# Editing an antibody Fv against a Strongyloidea biotin-requiring enzyme

The target is a biotin-requiring enzyme from Strongyloidea, possibly just one domain of it.

Target sequence: MQRPKEQKTDRKQHGAPMKGLIRDVKVKPGDQVKYSQTLFTVSAMKMEIGVKSKTAGTVKAVLFPAGTFVEAGDLVVLIDPR

Starting binder, with heavy (HC) and light (LC) chains each numbered sequentially: VH: QVQLQQSGAELVKPGASVKLSCTPSGFSITSRAIQWVKQRPEQGLEWIGRINPSKGDIKYDPKFQGKATITADTSSNTAYLQLSSLTSEDTAVYYCASSSSNKGLKSYFSYWGQGTTVTVSS VL: DIEMTQSPSSLGVSVGEKVTMSCKSSQNLRIPGSQIYLLAWYQQKPGQSPKLLIYWAVLNYSGVPDRFTGTGSGTDFTLTISSVKAEDLAVYYCQQLYKTPPTFGAGTKLELK

Backbone model:
Amino acid sequence: MQRPKEQKTDRKQHGAPMKGLIRDVKVKPGDQVKYSQTLFTVSAMKMEIGVKSKTAGTVKAVLFPAGTFVEAGDLVVLIDPR
Amino acid sequence: QVQLQQSGAELVKPGASVKLSCTPSGFSITSRAIQWVKQRPEQGLEWIGRINPSKGDIKYDPKFQGKATITADTSSNTAYLQLSSLTSEDTAVYYCASSSSNKGLKSYFSYWGQGTTVTVSS
Amino acid sequence: DIEMTQSPSSLGVSVGEKVTMSCKSSQNLRIPGSQIYLLAWYQQKPGQSPKLLIYWAVLNYSGVPDRFTGTGSGTDFTLTISSVKAEDLAVYYCQQLYKTPPTFGAGTKLELK
Repeated sequence: MQRPKEQKTDRKQHGAPMKGLIRDVKVKPGDQVKYSQTLFTVSAMKMEIGVKSKTAGTVKAVLFPAGTFVEAGDLVVLIDPR
Repeated sequence: QVQLQQSGAELVKPGASVKLSCTPSGFSITSRAIQWVKQRPEQGLEWIGRINPSKGDIKYDPKFQGKATITADTSSNTAYLQLSSLTSEDTAVYYCASSSSNKGLKSYFSYWGQGTTVTVSS
Repeated sequence: DIEMTQSPSSLGVSVGEKVTMSCKSSQNLRIPGSQIYLLAWYQQKPGQSPKLLIYWAVLNYSGVPDRFTGTGSGTDFTLTISSVKAEDLAVYYCQQLYKTPPTFGAGTKLELK
């Protein structure tokens, strides 16, 4: 299935670091976030990895809810740094 | 460096047929679908159809069934749009388009040819 | 077929102004279980082929400046230009890719005063 993919060079885009399950989404559209604030977590093989914001800003979009199975690089959260 | 090179302008008479070509550089037509789009003067864009040569899969908008025939020649890396029984309503610019190789963009019309103007005049 | 309705049909603006244009679909474009939408925006400058601007309703295509922003959900989508430049004179089209035929809106023409 075709899905949006993180462009690693774009600090606004935050994708899954590995194949797994989105365990928790800690933000919603409109939330203000700081640099390095955890946005969501992905679990696989009894590991859980938090994905941290690459920039301060406002959450523009959350593309998938908790409980969604993702592939590495699937885009999950967009931040508007303005 | 992806480009879609289309054939030159056509001036044709009503009732005739015309065959337009689209030749990508930078990729094989077996790797991506080739889309065809019509744009009449001062009007919007209409999707005509697509061909996926690797699967032999051709789709048309029903409005173009019987008017348009989409084919491809993989040996020349060229897709074709043939228009039959031409009328003044067929006067338009015809574009071909394709996706990028990027995952997450396979459905989108990332690259467009320069367009071929077809003028149907009596 | 999914009908795509764009408004306004044309829009006159000055350089530096914020511009917003609307695209509405006759059917929901959302992929079930997600907040992703099969919607694209294209820019067509006079005498040129269309160029992809926005895909998945919200993502800028490669090389598209950040002043272009796609938003929306369900059946209602918006393209915003935060500060118009002279080079943005064009017709803007939306397209749904949810169902075949992948239909286009009629376009919004951006004119500079």

All structures and binding effects here are computed estimates that experiments would need to confirm.

## 1. HC N102E + HC K103R

In CDR-H3, HC N102 has no lasting target contact, and HC K103 grazes target K5. The variant is predicted to bind better than the starting design and becomes the parent sequence, the one that receives further edits.

HC E102 makes no stable contact, while HC R103 lies against target K5. That added contact may outweigh the repulsion between like charges, but neither edit is tested alone.

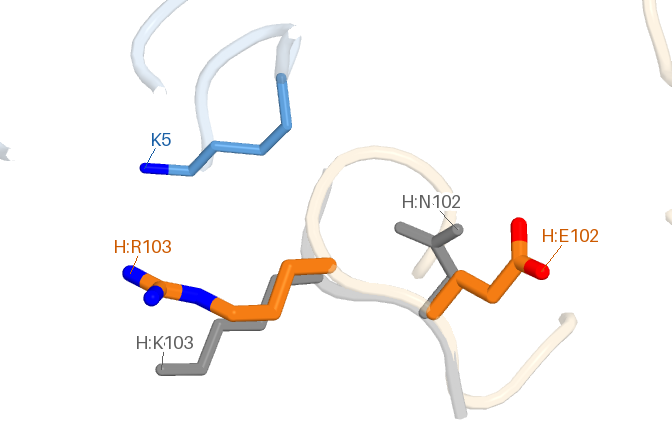
HC K103R + HC N102E near target K5, with old side chains gray, new ones orange and target residues blue. Here and below, any dashes link polar atoms that lie close in one sampled model; only those that persist from model to model count as bonds in the text.

## 2. HC S107A + LC S34T + LC Q35W + LC V58F

HC S107 hydrogen-bonds to target Q2, and LC S34 rests on target F64. LC Q35 pairs backbones with target L63, while LC V58 contacts target K60 and L78. Were the binder to take on these edits, the expected result would be a loss of binding.

LC W35 spreads across target V62 to P65, but LC F58 trades target L78 for A61. HC S107, L105 and K106 all lose their hydrogen bonds to target Q2, which may be the greater cost.

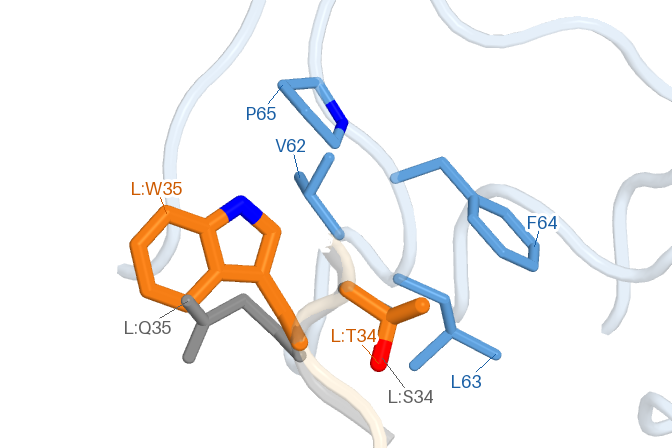
LC Q35W + LC S34T beside target V62, L63, F64 and P65.

## 3. LC Q35I + LC V58E

Both old residues make backbone hydrogen bonds, LC Q35 to target L63 and LC V58 to target K60. The variant's modelled binding falls far below the parent's.

No reliable binding arrangement emerges. A charged glutamate may suit the hydrophobic target L78 poorly, though either edit could be responsible.

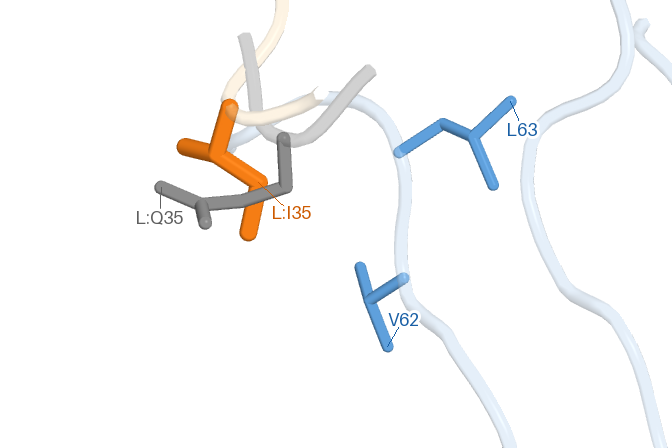
LC Q35I with target V62 and L63.

## 4. LC S34G + LC V58I

LC S34 sits against target F64, and LC V58 against target K60 and L78. This pair is predicted to leave the binder better able to bind, and both edits are carried forward.

LC I58 keeps the backbone bond to target K60 and the contact with L78, while LC G34 only brushes target L63 and F64. Isoleucine may fit the hydrophobic surface better, but the contacts show no clear gain.

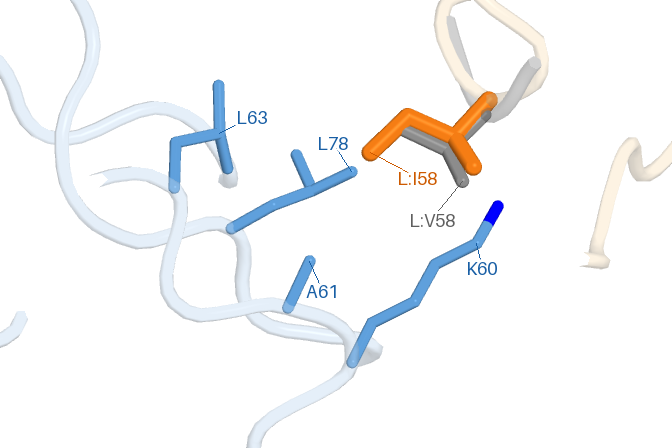
LC V58I among target K60, A61, L63 and L78.

## 5. HC L105P + LC I31N + LC G34P + LC L59M

HC L105 and LC G34 make only glancing contacts. LC I31 meets target M1, and LC L59 covers target L75 and L78. With these edits, a large loss of binding would be expected.

The model finds no dependable placement. Two prolines could distort the loops, and asparagine offers target M1 little hydrophobic surface.

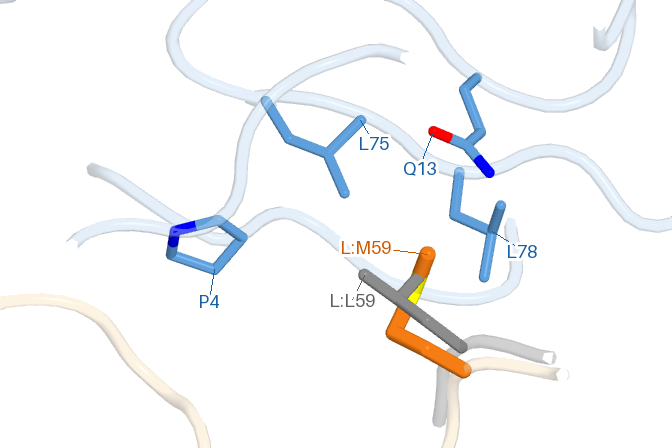
LC L59M with target P4, Q13, L75 and L78.

## 6. HC G104D + LC G34S

HC G104 hydrogen-bonds to target Q2 through its backbone, and LC G34 skims target L63 and F64. In the prediction, the variant greatly underperforms the parent sequence.

LC S34 regains target F64, but HC D104 loses the hydrogen bond. HC R103 also leaves target K5, and LC W56 leaves target Q2, suggesting that aspartate disturbs the fit around the target's N-terminus.

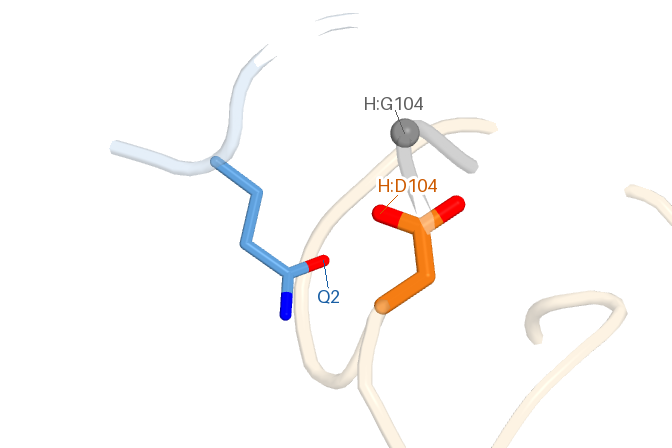
HC G104D near target Q2, with the old binder laid onto the new pose.

## 7. HC E102P + HC S107T + LC G33D + LC I58M

HC E102 grazes target Q7, and HC S107 bonds to target Q2. LC G33 lightly touches target F64, P65 and T68, while LC I58 meets target K60 and L78. The variant is predicted to be much less able to bind.

LC D33 gains a salt bridge to target R3, and LC M58 adds target A61. However, both HC positions lose their contacts, and proline may reshape CDR-H3. A new salt bridge does not guarantee a better design.

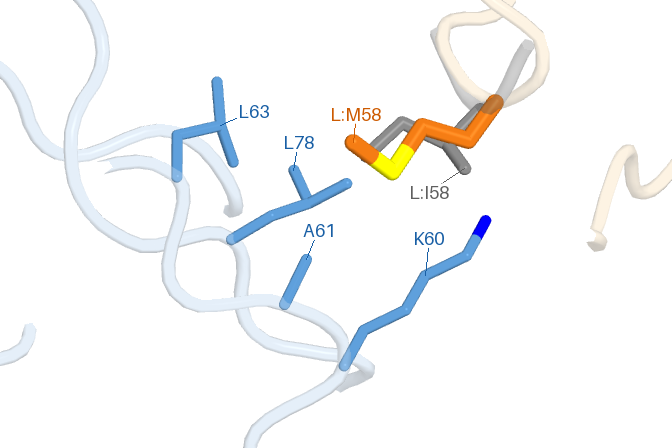
LC I58M beside target K60, A61, L63 and L78.

## 8. HC R32N + HC G104D

HC R32 has no persistent contact, whereas HC G104 bonds to target Q2. Adopting these edits would be expected to weaken binding sharply.

The binder docks differently, with HC D104 just reaching target Q7, D10 and Q13. A second large loss involving this aspartate suggests that it fits the position poorly.

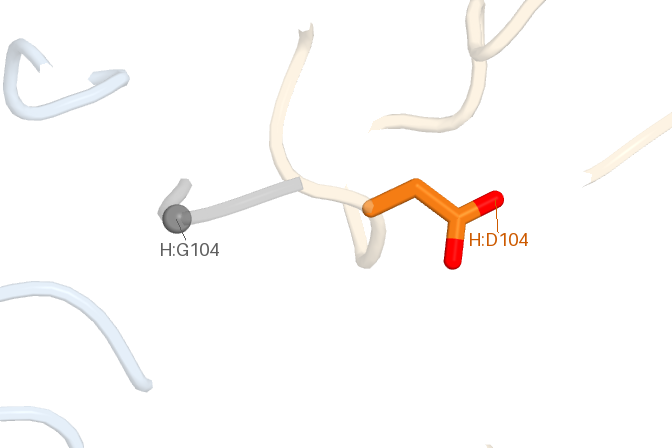
HC G104D with the old binder laid onto the new pose and no target residue close enough to draw.

## 9. HC G104L + LC I31T + LC Y55R + LC W56L

HC G104 and LC Y55 hydrogen-bond to target Q2 and Q7, respectively. LC I31 meets target M1, and LC W56 spans target Q2, R3 and P4. Computed binding lags far behind the parent's.

Both hydrogen bonds disappear, and LC L56 reaches only target P4. New contacts, including HC L104 against target R3 and P4, apparently cannot compensate.

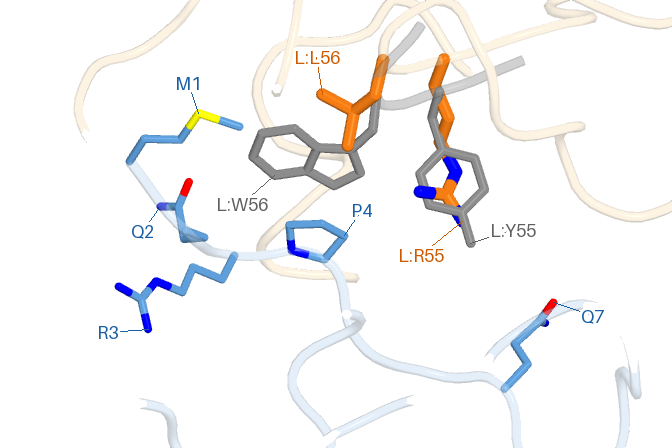
LC W56L + LC Y55R with target M1, Q2, R3, P4 and Q7.

## 10. LC I31Y + LC W56L

LC I31 rests on target M1, and the LC W56 ring lies along target Q2 to P4. The variant is modelled as far less able to bind.

LC Y31 adds target R3 and a hydrogen bond to the target M1 backbone. Yet LC L56 again retains only target P4, and LC Y55 loses target Q7. Leucine probably cannot replace tryptophan's broad surface.

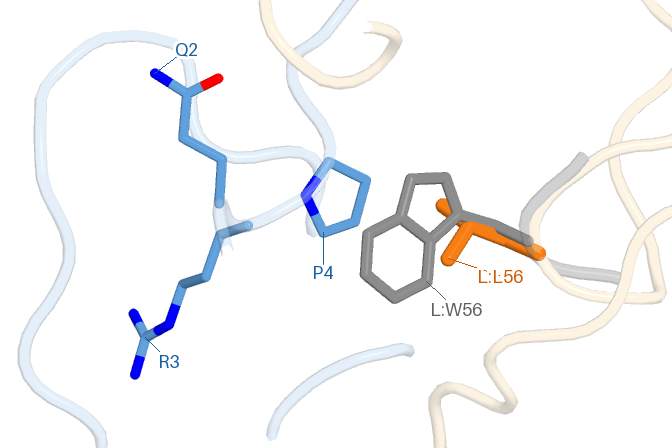
LC W56L beside target Q2, R3 and P4.

## 11. HC K106R + HC S107Y

Both old residues hydrogen-bond to target Q2, HC K106 through its backbone. These edits would be expected to leave binding about the same, so the parent stays.

Both new side chains lean on target Q2, and HC Y107 bonds to its backbone. The new contacts may simply balance the old.

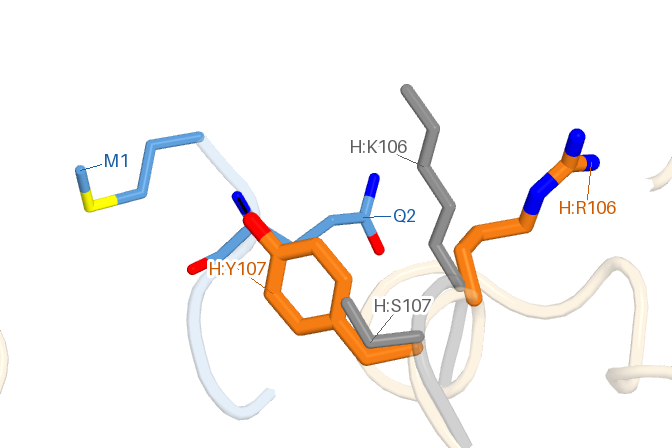
HC S107Y + HC K106R near target M1 and Q2.

## 12. HC S107F + LC L59V

HC S107 bonds to target Q2, and LC L59 nestles against target L75 and L78. The variant's predicted binding underperforms the parent sequence.

HC F107 touches target Q2 without a hydrogen bond, while LC V59 hardly reaches target Q13 and L75 and loses L78. Valine is probably too short for this hydrophobic patch.

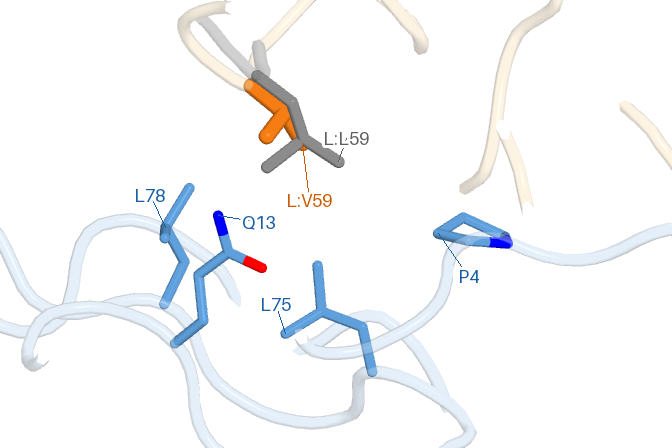
LC L59V with target P4, Q13, L75 and L78.

## 13. HC K106R + LC I31R + LC Y55W + LC L59N

HC K106 and LC Y55 bond to target Q2 and Q7, while LC I31 and L59 cover target M1, L75 and L78. The variant is computed to be much less able to bind.

No trustworthy complex emerges. HC K106R appeared without a net loss in variant 11, so suspicion falls on the LC edits, which remove a hydroxyl and two hydrophobic side chains.

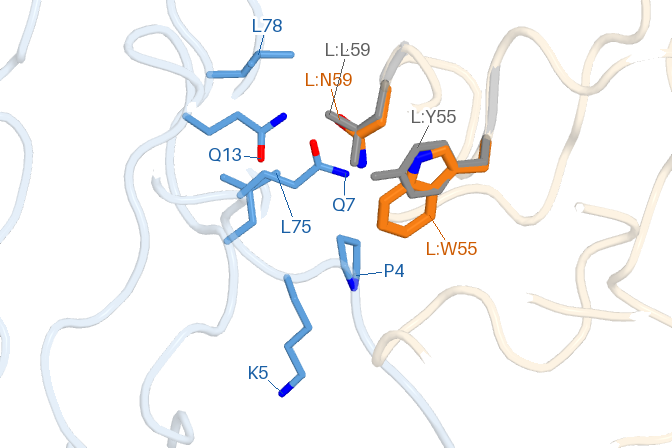
LC L59N + LC Y55W laid onto the earlier design's pose, with target P4, K5, Q7, Q13, L75 and L78.

## 14. HC L105I + LC I31Q + LC G34F + LC I58V

HC L105 brushes target Q2, and LC G34 brushes target L63 and F64. LC I31 meets target M1, and LC I58 meets target K60 and L78. These edits would bring a steep predicted drop in binding.

HC I105 gains a backbone bond to target Q2, but LC V58 loses its bond to target K60. LC F34 contacts target F64 while LC I36 loses it, so the bulky ring may displace a useful neighbor.

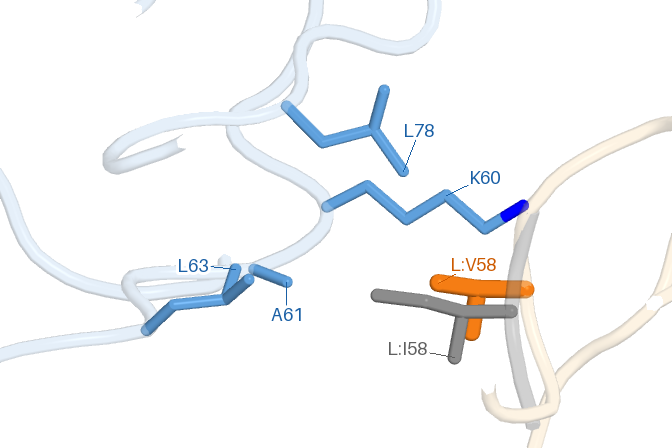
LC I58V among target K60, A61, L63 and L78.

## 15. HC R103Q + LC I36A + LC Y55F + LC W56R

HC R103 contacts target K5, and LC Y55 bonds to target Q7. LC I36 bridges target P4, L63 and F64, while LC W56 covers target Q2 to P4. Modelled binding falls well short of the parent's.

The binder's placement becomes uncertain. Likely contributors are the lost hydrophobic bulk, the missing hydroxyl and a new positive charge near target R3.

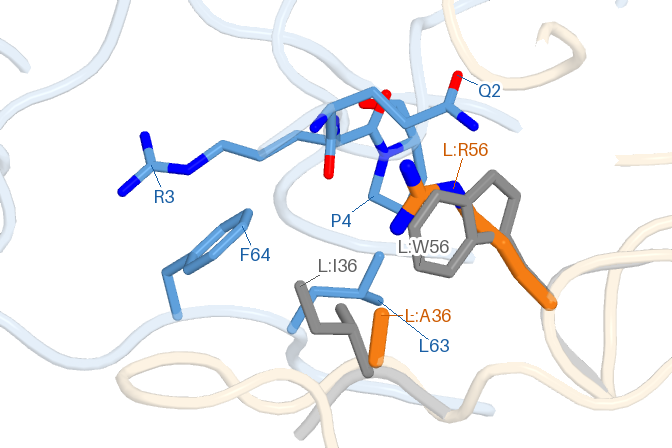
LC W56R + LC I36A laid onto the earlier design's pose, with target Q2, R3, P4, L63 and F64.

## 16. HC A33P + HC S107L + LC G34S + LC L38V

HC A33 and LC L38 have no lasting contacts, HC S107 bonds to target Q2, and LC G34 skims target L63 and F64. The variant is predicted to be better able to bind and becomes the parent sequence.

HC L107 trades the hydrogen bond for side-chain packing against target Q2. LC S34 and Q35 again rest against target F64 and L63. HC P33 and LC V38 make no stable contact but could influence loop shape. No edit earns sole credit, and LC G34S also appeared in the loss at variant 6.

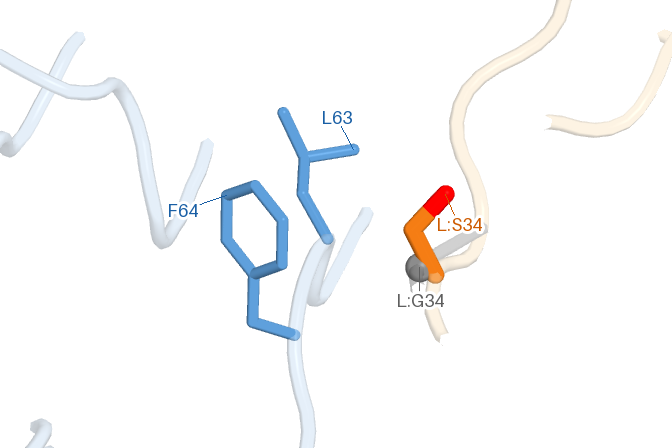
LC G34S beside target L63 and F64.

## 17. HC G104I + LC I31F + LC Q35Y + LC W56I

HC G104 now only grazes target Q2, R3 and K5. LC I31 meets target M1, LC Q35 pairs with target L63, and LC W56 spans target Q2 to P4. With these edits, a large loss of binding would be expected.

LC Y35 covers target V62 to P65, but LC I56 keeps only target P4. Target K5, Q2 and L78 lose contact with HC R103, HC L107 and LC I58, respectively, suggesting a wider disturbance.

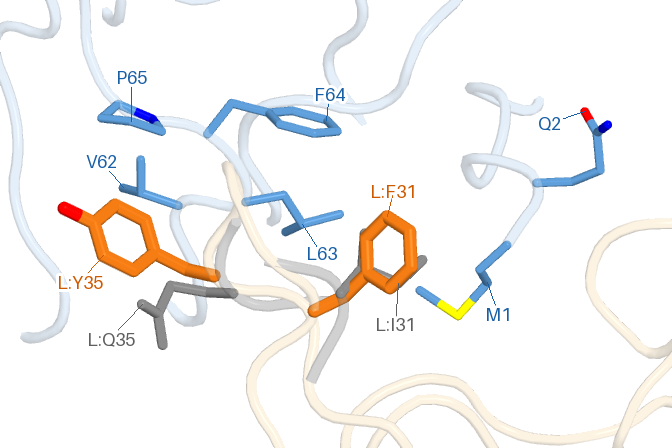
LC Q35Y + LC I31F with target M1, Q2, V62, L63, F64 and P65.

## The resulting design

Variant 16 is the best overall, with a confidently modelled interface and far better predicted binding than the start. It carries HC A33P + HC N102E + HC K103R + HC S107L + LC L38V + LC V58I, with LC S34 restored.

Final sequence: VH: QVQLQQSGAELVKPGASVKLSCTPSGFSITSRPIQWVKQRPEQGLEWIGRINPSKGDIKYDPKFQGKATITADTSSNTAYLQLSSLTSEDTAVYYCASSSSERGLKLYFSYWGQGTTVTVSS VL: DIEMTQSPSSLGVSVGEKVTMSCKSSQNLRIPGSQIYVLAWYQQKPGQSPKLLIYWAILNYSGVPDRFTGTGSGTDFTLTISSVKAEDLAVYYCQQLYKTPPTFGAGTKLELK

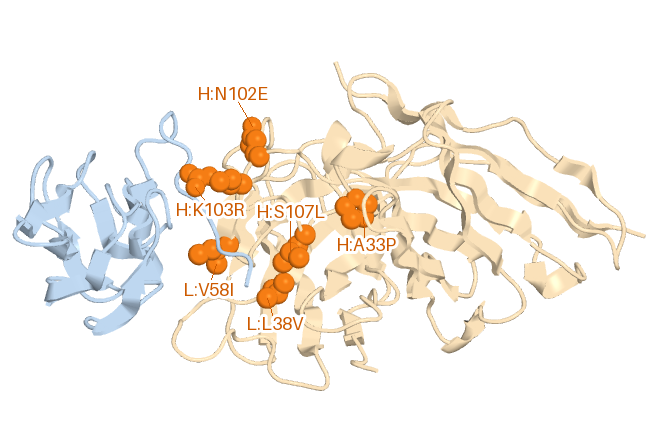
The whole final complex, with the target pale blue, the binder pale orange and side chains that differ from the start as orange spheres.

## What this target wants

The predictions favor a binder that holds both the target's N-terminal stretch and its hydrophobic surface, mostly through the LC. Because edits came in groups, individual preferences are inferences.

Along the N-terminus, they favor hydrophobic LC I31 at target M1, the broad LC W56 ring across target Q2 to P4, and the hydrogen-bonding LC Y55 at target Q7. HC R103 lies by target K5. HC position 107 accommodates serine, tyrosine or leucine at target Q2, with leucine in the best design.

On the hydrophobic surface, they favor aliphatic side chains: LC I36 at target P4, L63 and F64, LC I58 at target L78, and LC L59 at target L75 and L78. LC position 34 suits small serine or glycine. Backbone hydrogen bonds from LC Q35 to target L63 and LC G70 to target K60, plus the salt bridge from LC D66 to target K12, complete the interface.

The predictions argue against replacing HC G104 or LC W56, shortening LC I36 or L59, and putting polar or charged side chains at LC positions 31, 58 and 59. Extra contacts at one position are generally not favored when they come with lost contacts elsewhere.